# Substitutions in a minibinder against a (2Fe-2S) ferredoxin domain

The starting design is a 74-residue minibinder that sets three strands and their loops against a (2Fe-2S) ferredoxin domain-containing protein from the Terrabacteria group. All structures and binding effects described here are computed, not measured.

Target sequence: MDKLEVSICVGSSCHLKGSREVIEEAREQIDRLHLQDKIELKAAFCFGQCGHDGVTFKINDEIIPGITKEKVASLFEDTILPLVK

Starting binder: GRSWVFILRNSKSGRIYTVEVEFEPHHKEYPDGVFIFAIYDENGNIIDVFIVPAKLIKSEKDARRIAQEYVEQQ

A model of the two together, with the target as the first chain:
Amino acid sequence: MDKLEVSICVGSSCHLKGSREVIEEAREQIDRLHLQDKIELKAAFCFGQCGHDGVTFKINDEIIPGITKEKVASLFEDTILPLVK
Amino acid sequence: GRSWVFILRNSKSGRIYTVEVEFEPHHKEYPDGVFIFAIYDENGNIIDVFIVPAKLIKSEKDARRIAQEYVEQQ
């Protein structure tokens, strides 16, 4: 009931490999930061735009585009950690 | 429709996975579209995604077989 829902867009056409890498990195960050009981990591089936150089996250009502695997750690530190209790 | 949700068990480990399958009608390499498979662990967290060209999936049985094959390799 108090888990933060973090959705990763798994748009099909252009960036599936990027989505897989970002999912793996996000799972590693959840493990590193001990967030298993605070975060629910989901896929969103959105028909996203090709041409992004990163993956779109949805966190609460906020849409955050352009997340590459190298940016996932800072997303967790700067955006996600402040939102979890 | 063209979406399915399966709850599947790895026969060796007994672990339970949820597999969501969604049709994507537009794809650069596959003009008939693709199905996107999203794999969740027992806690409801996404662990992997992959696609299958839509022409390879004629029915729910095809999608379930592919999902089960993936789950067995986990």
């Amino acid at each position: 009931m108090d888990k933060l829902e973090v959705s990763i867009c798994v748009g099909s056409s252009c960036h599936l490999k990027g989505s897989r890498e970002v999912i793996e990195e996000a799972r590693e960050q959840i493990d590193r930061l001990h967030l298993q009981d605070k975060i629910e990591l989901k896929a969103a089936f959105c028909f996203g735009q090709c041409g992004h150089d990163g993956v779109t996250f949805k966190i609460n009502d906020e849409i955050i585009p352009g997340i590459t695997k190298e940016k996932v750690a800072s997303l967790f530190e700067d955006t996600i950690l402040p939102l979890v209790k | 429709g063209r979406s399915w949700v399966f709850i599947l068990r790895n026969s060796k480990s007994g672990r339970i996975y949820t597999v969501e399958v969604e049709f994507e009608p537009h794809h650069k390499e596959y003009p008939d579209g693709v199905f996107i498979f999203a794999i969740y662990d027992e806690n409801g967290n996404i662990i992997d995604v992959f696609i299958v060209p839509a022409k390879l999936i004629k029915s729910e049985k095809d999608a379930r077989r592919i999902a089960q094959e993936y789950v067995e390799q986990q």

Binder residues E20, E22, I36 and A38 gather around target F45. Binder N45 and I46 hydrogen-bond to the backbone of target L41, while the binder's fourth strand lies along target helix residues L16, R20, I23 and R27.

## I36L and I46T

Binder I36 touches target V10 and F45, while I46 nestles among target I23, L41, K42 and A43. What happens with leucine and threonine in their places?

Predicted affinity decreases sharply, so the starting design stays. No reliable binding arrangement emerges. Polar threonine may suit its largely nonpolar surroundings poorly, though this pair cannot separate the substitutions.

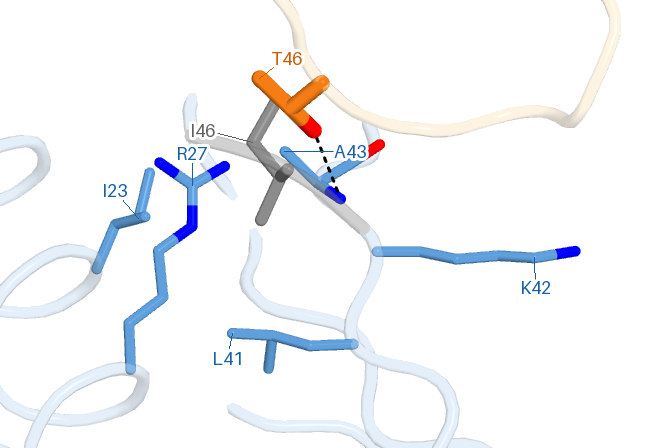
I46T, with the old side chain gray, the new one orange, and target I23, R27, L41, K42 and A43 blue. Here and below, any dashes link polar atoms that lie close in one sampled model; only those that persist from model to model count as bonds in the text.

## K61R

Does arginine make a difference at binder K61, a helix position without lasting target contact?

Predicted affinity is essentially unchanged, and K61 stays. Arginine does not engage the target either.

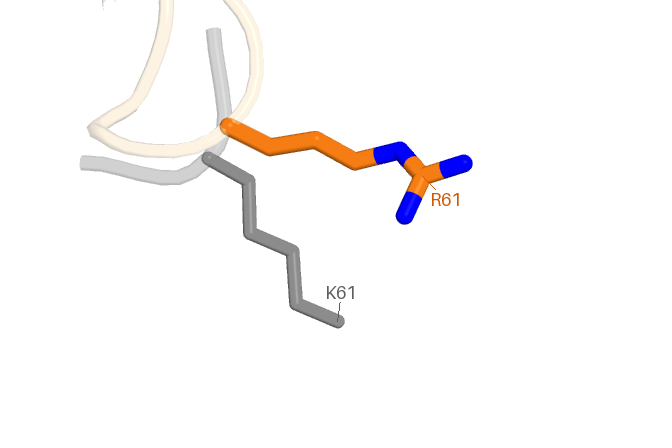
K61R, with no target residue near enough to draw.

## H26N

Binder loop residue H26 grazes target S12. How does asparagine compare?

Modelled binding is similar, so histidine remains. The backbone of N26 hydrogen-bonds to target S12, apparently to little advantage.

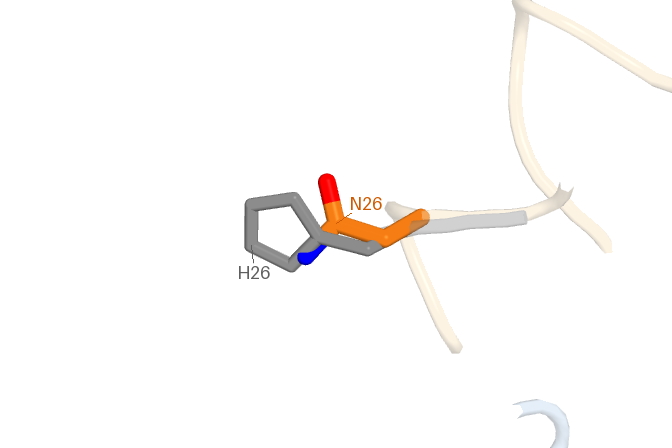
H26N, with no target residue in drawing range.

## E22M

On the binder's second strand, E22 rests against target F45. What does methionine do here?

Predicted affinity hardly moves, and the substitution is dropped. Methionine makes no persistent contact, suggesting that this position contributes little.

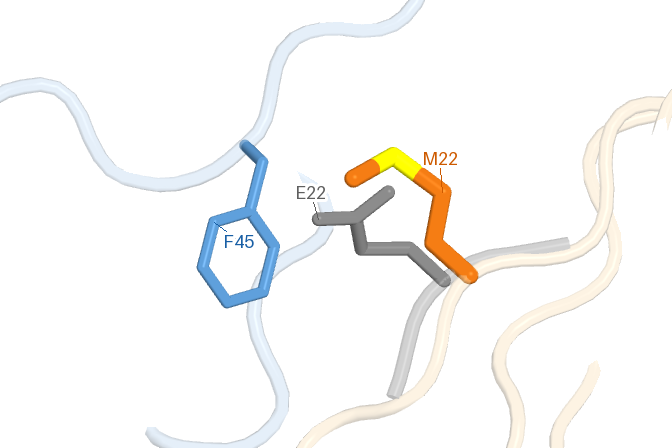
E22M beside target F45.

## K28R and I36L

Binder loop residue K28 brushes target S13, and third-strand I36 meets target V10 and F45. What follows from these conservative substitutions?

Predicted binding holds level, and neither is kept. Arginine has no stable contact, while leucine retains both partners. This tolerance points to I46T as the likely cause of the earlier loss.

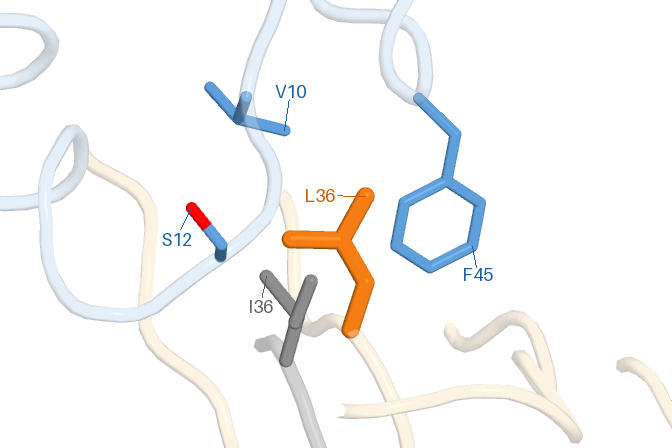
I36L with target V10, S12 and F45.

## I7R

Binder I7, on the first strand, makes no regular target contact. Does a positive charge there matter?

The substitution leaves predicted affinity about the same and is set aside. R7 also stays out of the interface.

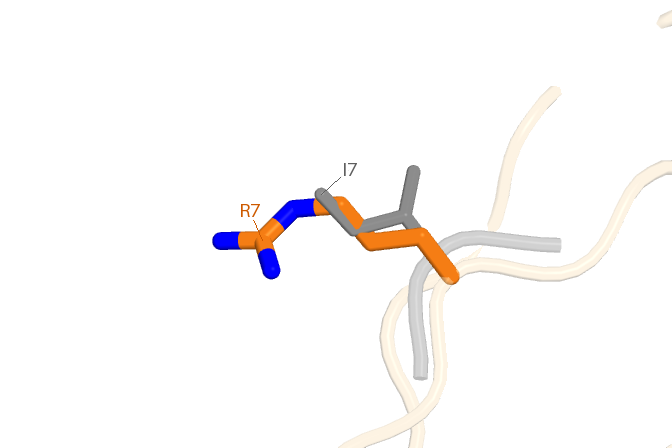
I7R, with no target residue close enough to show.

## I46E and I47E

Binder I46 sits between target I23 and the L41 strand, and binder I47 leans on target R27. How do two glutamates fare?

The pair is predicted to diminish binding greatly and is discarded. The complex has no dependable geometry. Glutamate could in principle pair with target R27, but burying a charge at position 46 probably costs more.

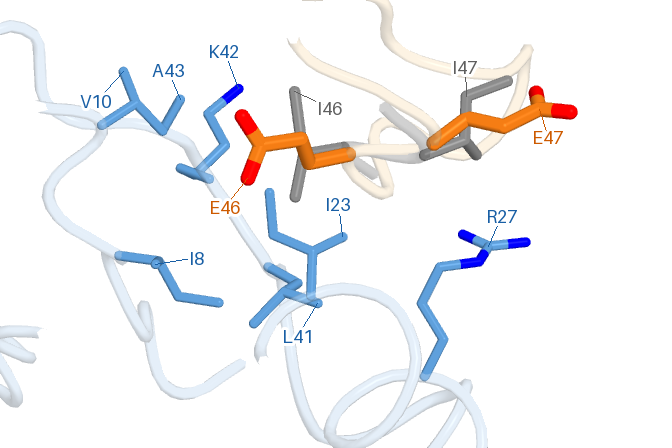
I46E and I47E laid onto the earlier design's pose, near target I23, R27, L41, K42 and A43.

## I46V

What if binder I46, against target I23, L41, K42 and A43, shrinks to valine?

Predicted affinity increases, making this the best design so far. Valine keeps the first three partners and the backbone hydrogen bond with target L41, while binder H27 gains a hydrogen bond to target S13. A smaller, still nonpolar side chain may fit more comfortably.

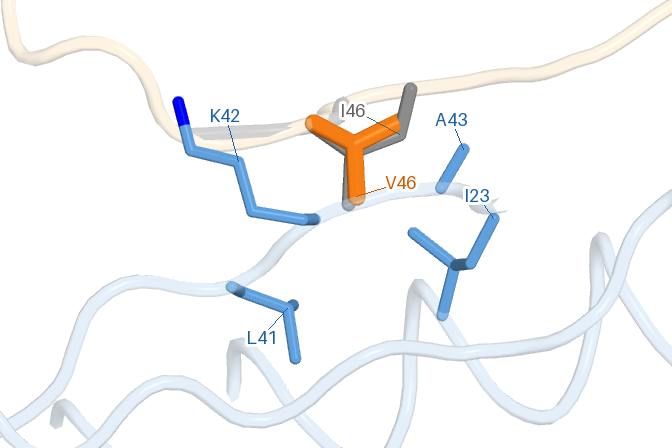
I46V among target I23, L41, K42 and A43.

## Y40F and I47R

Binder Y40, on the third strand, touches target K42 and hydrogen-bonds to the target A43 backbone. Binder I47 contacts target R27. What do phenylalanine and arginine bring?

Predicted affinity decreases, and neither carries forward. F40 keeps the packing but loses the hydrogen bond, and R47 puts positive charge near target R27. Either could explain the decline.

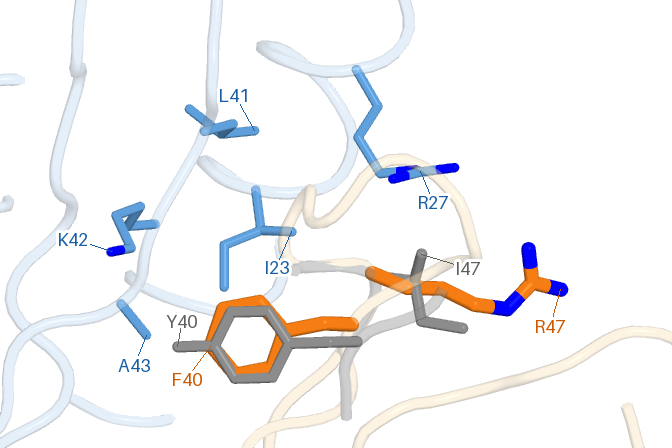
Y40F and I47R with target I23, R27, L41, K42 and A43.

## K28P and I51L

Binder K28 only skims target S13, while fourth-strand I51 rests on target L16. How do proline and leucine perform?

Together they are predicted to boost binding, and both join the best design so far. P28 has no sustained contact, L51 still meets target L16, and binder E24 gains packing against target S12 and F47. Proline may stiffen the loop, or leucine may fit better.

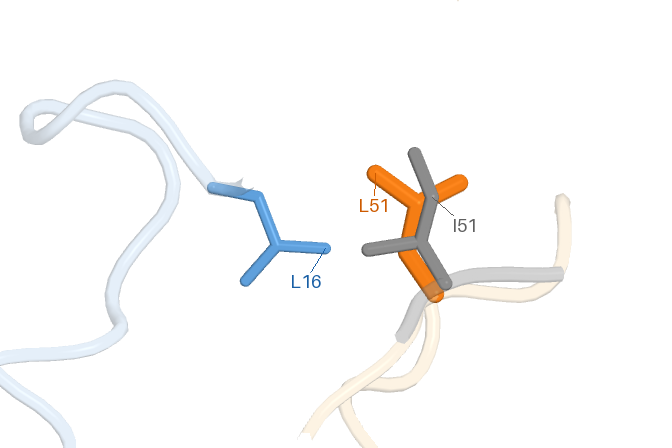
I51L beside target L16.

## N45W and L51I

Binder loop residue N45 touches target L41 and hydrogen-bonds to its backbone, and binder L51 meets target L16. What comes of tryptophan at 45 with isoleucine back at 51?

Predicted affinity decreases steeply, so both are dropped. W45 reaches target I30, Q36 and L41 but loses the hydrogen bond, while I51 keeps target L16. The lost bond or added bulk may be responsible, though the reversion could contribute.

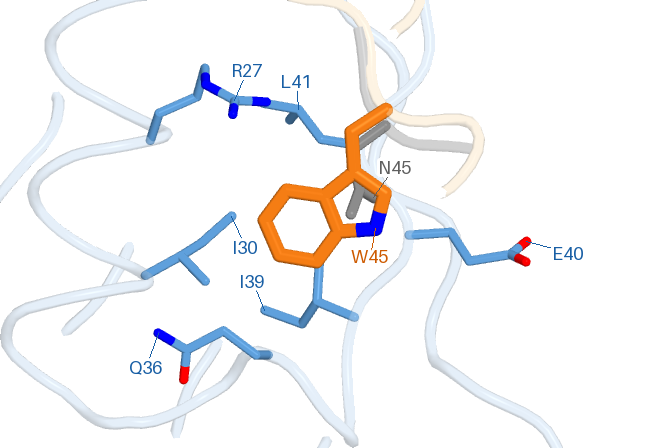
N45W with target R27, I30, Q36, I39, E40 and L41.

## V46T and L51I

Binder V46 contacts target I23, L41 and K42. What if similarly shaped threonine replaces it while binder L51, on target L16, becomes isoleucine?

This variant is predicted to diminish binding severely and is not kept. No trustworthy placement results, as with the earlier threonine at 46. That repetition suggests a hydroxyl is unwelcome here, although threonine is never tested alone.

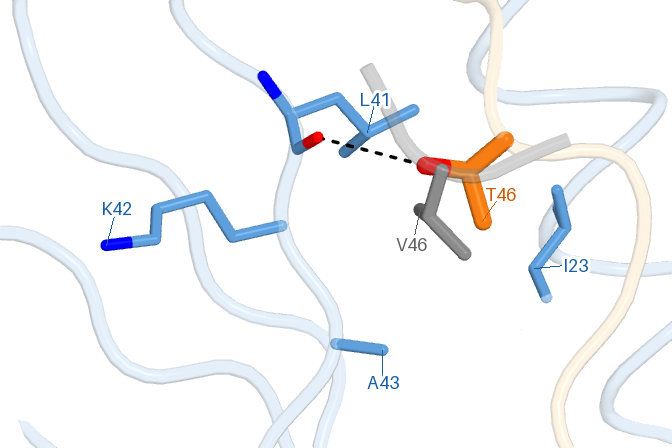
V46T among target I23, L41, K42 and A43.

## V49A

Binder V49, on the fourth strand, touches target V10, L16, R20 and I23. What does trimming it to alanine do?

Predicted affinity increases, and A49 enters the best design so far. Alanine packs only against target V10 but keeps the backbone hydrogen bond to target R20, and binder I36 regains target V10. The contacts alone do not explain the gain; perhaps less bulk lets the sheet settle better.

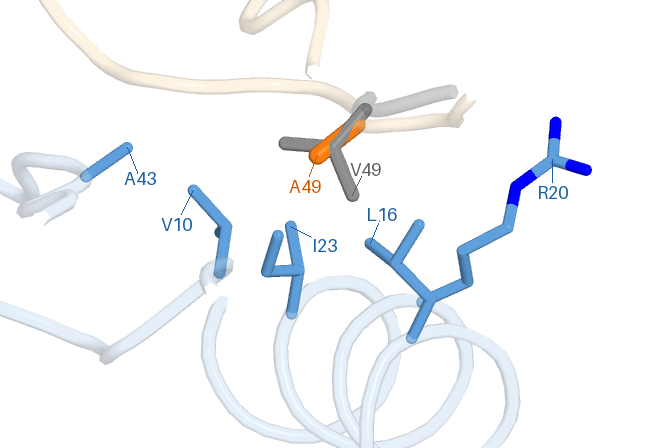
V49A with target V10, L16, R20, I23 and A43.

## Y30E

Binder loop residue Y30 has no consistent target partner. Does glutamate change anything?

Computed binding is much the same, so Y30 stays. Glutamate finds no partner either, although binder I36 picks up target G11.

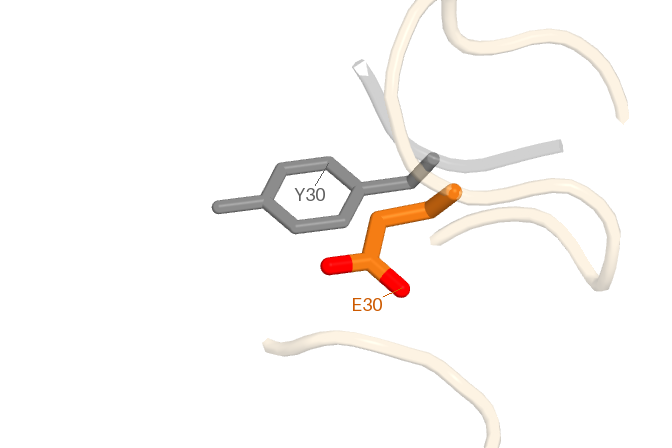
Y30E, with no target residue near enough to appear.

## D48F

Binder D48, on the fourth strand, forms a salt bridge with target R20. How does an aromatic ring compare?

A large decrease in predicted affinity follows, and aspartate remains. Phenylalanine lies against target R20, but both the salt bridge and binder A49's backbone hydrogen bond to that arginine disappear. Packing apparently cannot replace these polar links.

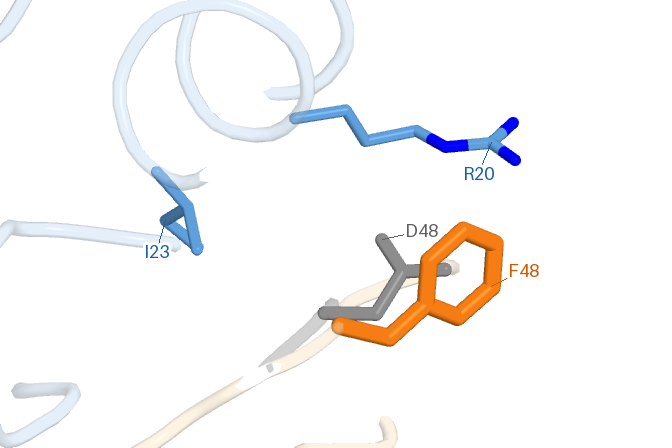
D48F beside target R20 and I23.

## I7R and H27S

Binder I7 lies outside the interface, while loop residue H27 touches target S13. What results from arginine at 7 and serine at 27?

The combination is predicted to boost binding and becomes the best design so far. S27 hydrogen-bonds to target S12, binder E29 meets target L16, and binder L51 shifts from target L16 to S12. Since R7 makes no lasting contact and was neutral alone, serine is the likelier cause.

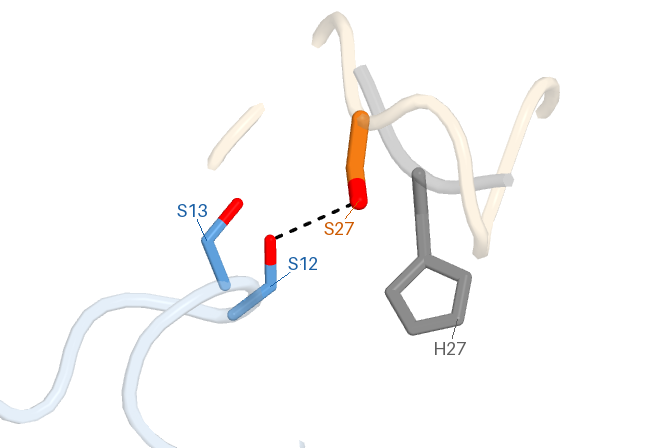
H27S with target S12 and S13.

## Y40L and L51Y

Binder Y40 engages target K42 and the A43 backbone, and binder L51 now touches target S12 and H15. What if they swap residue types?

The swap decreases predicted affinity and is dropped. L40 loses both contacts, while Y51 packs against target V10 and hydrogen-bonds to its backbone and to target S19. Both variants lacking Y40 fare worse, suggesting its hydrogen bond matters, though neither isolates it.

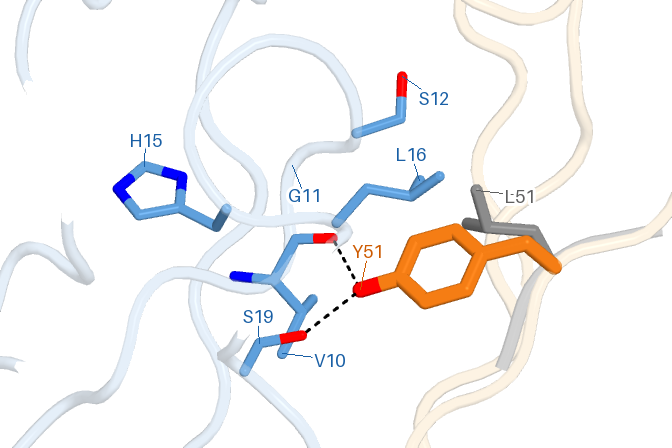
L51Y with target V10, G11, S12, H15, L16 and S19.

## I36V

Binder I36 now contacts target V10, G11 and F45. How does the shorter valine fare?

Predicted affinity is comparable, and isoleucine stays. Valine retains target V10 and F45 while binder E24 takes up target G11, possibly compensating.

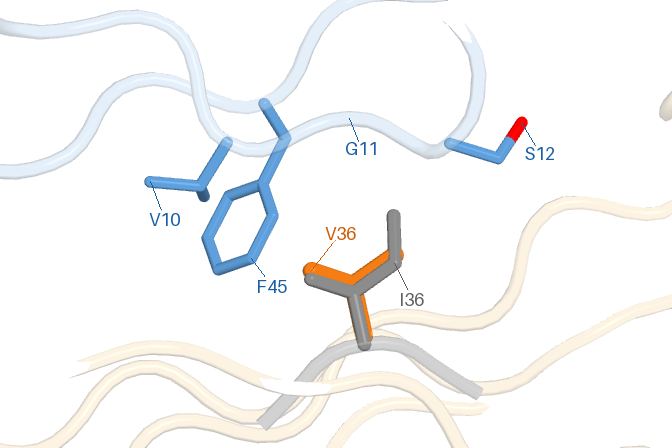
I36V with target V10, G11, S12 and F45.

## The final design

The best design overall carries I7R, H27S, K28P, I46V, V49A and I51L. It is predicted to bind far better than the start, with a confidently modelled interface.

Final binder: GRSWVFRLRNSKSGRIYTVEVEFEPHSPEYPDGVFIFAIYDENGNVIDAFLVPAKLIKSEKDARRIAQEYVEQQ

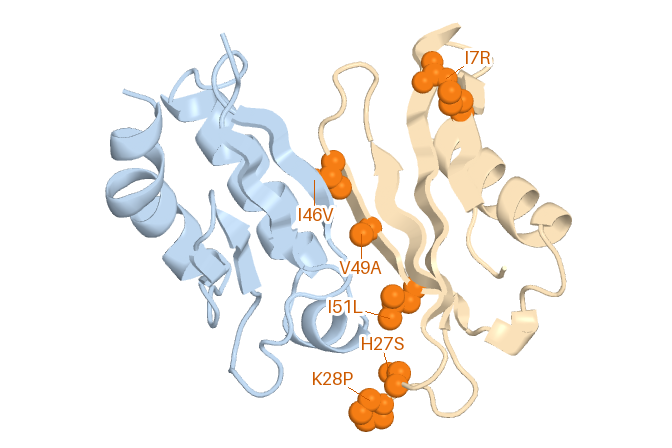
The final complex, with the target pale blue, the binder pale orange and the substituted side chains as orange spheres.

## What this target wants

The predictions favor compact nonpolar side chains at the binder's central contacts: valine at 46, against target I23 and L41, and alanine at 49, against target V10. Binder position 36 accepts isoleucine, leucine or valine beside target V10 and F45.

Around these, they favor specific polar links: binder D48 to target R20, binder N45 and Y40 to the target backbone at L41 and A43, and binder S27 to target S12. Binder P28 and L51 are favored as a pair.

The predictions argue against exchanging the D48 salt bridge for aromatic packing. On the evidence of paired substitutions, they also disfavor polar or charged residues at 46, tryptophan at 45, positive charge at 47 and the removal of Y40.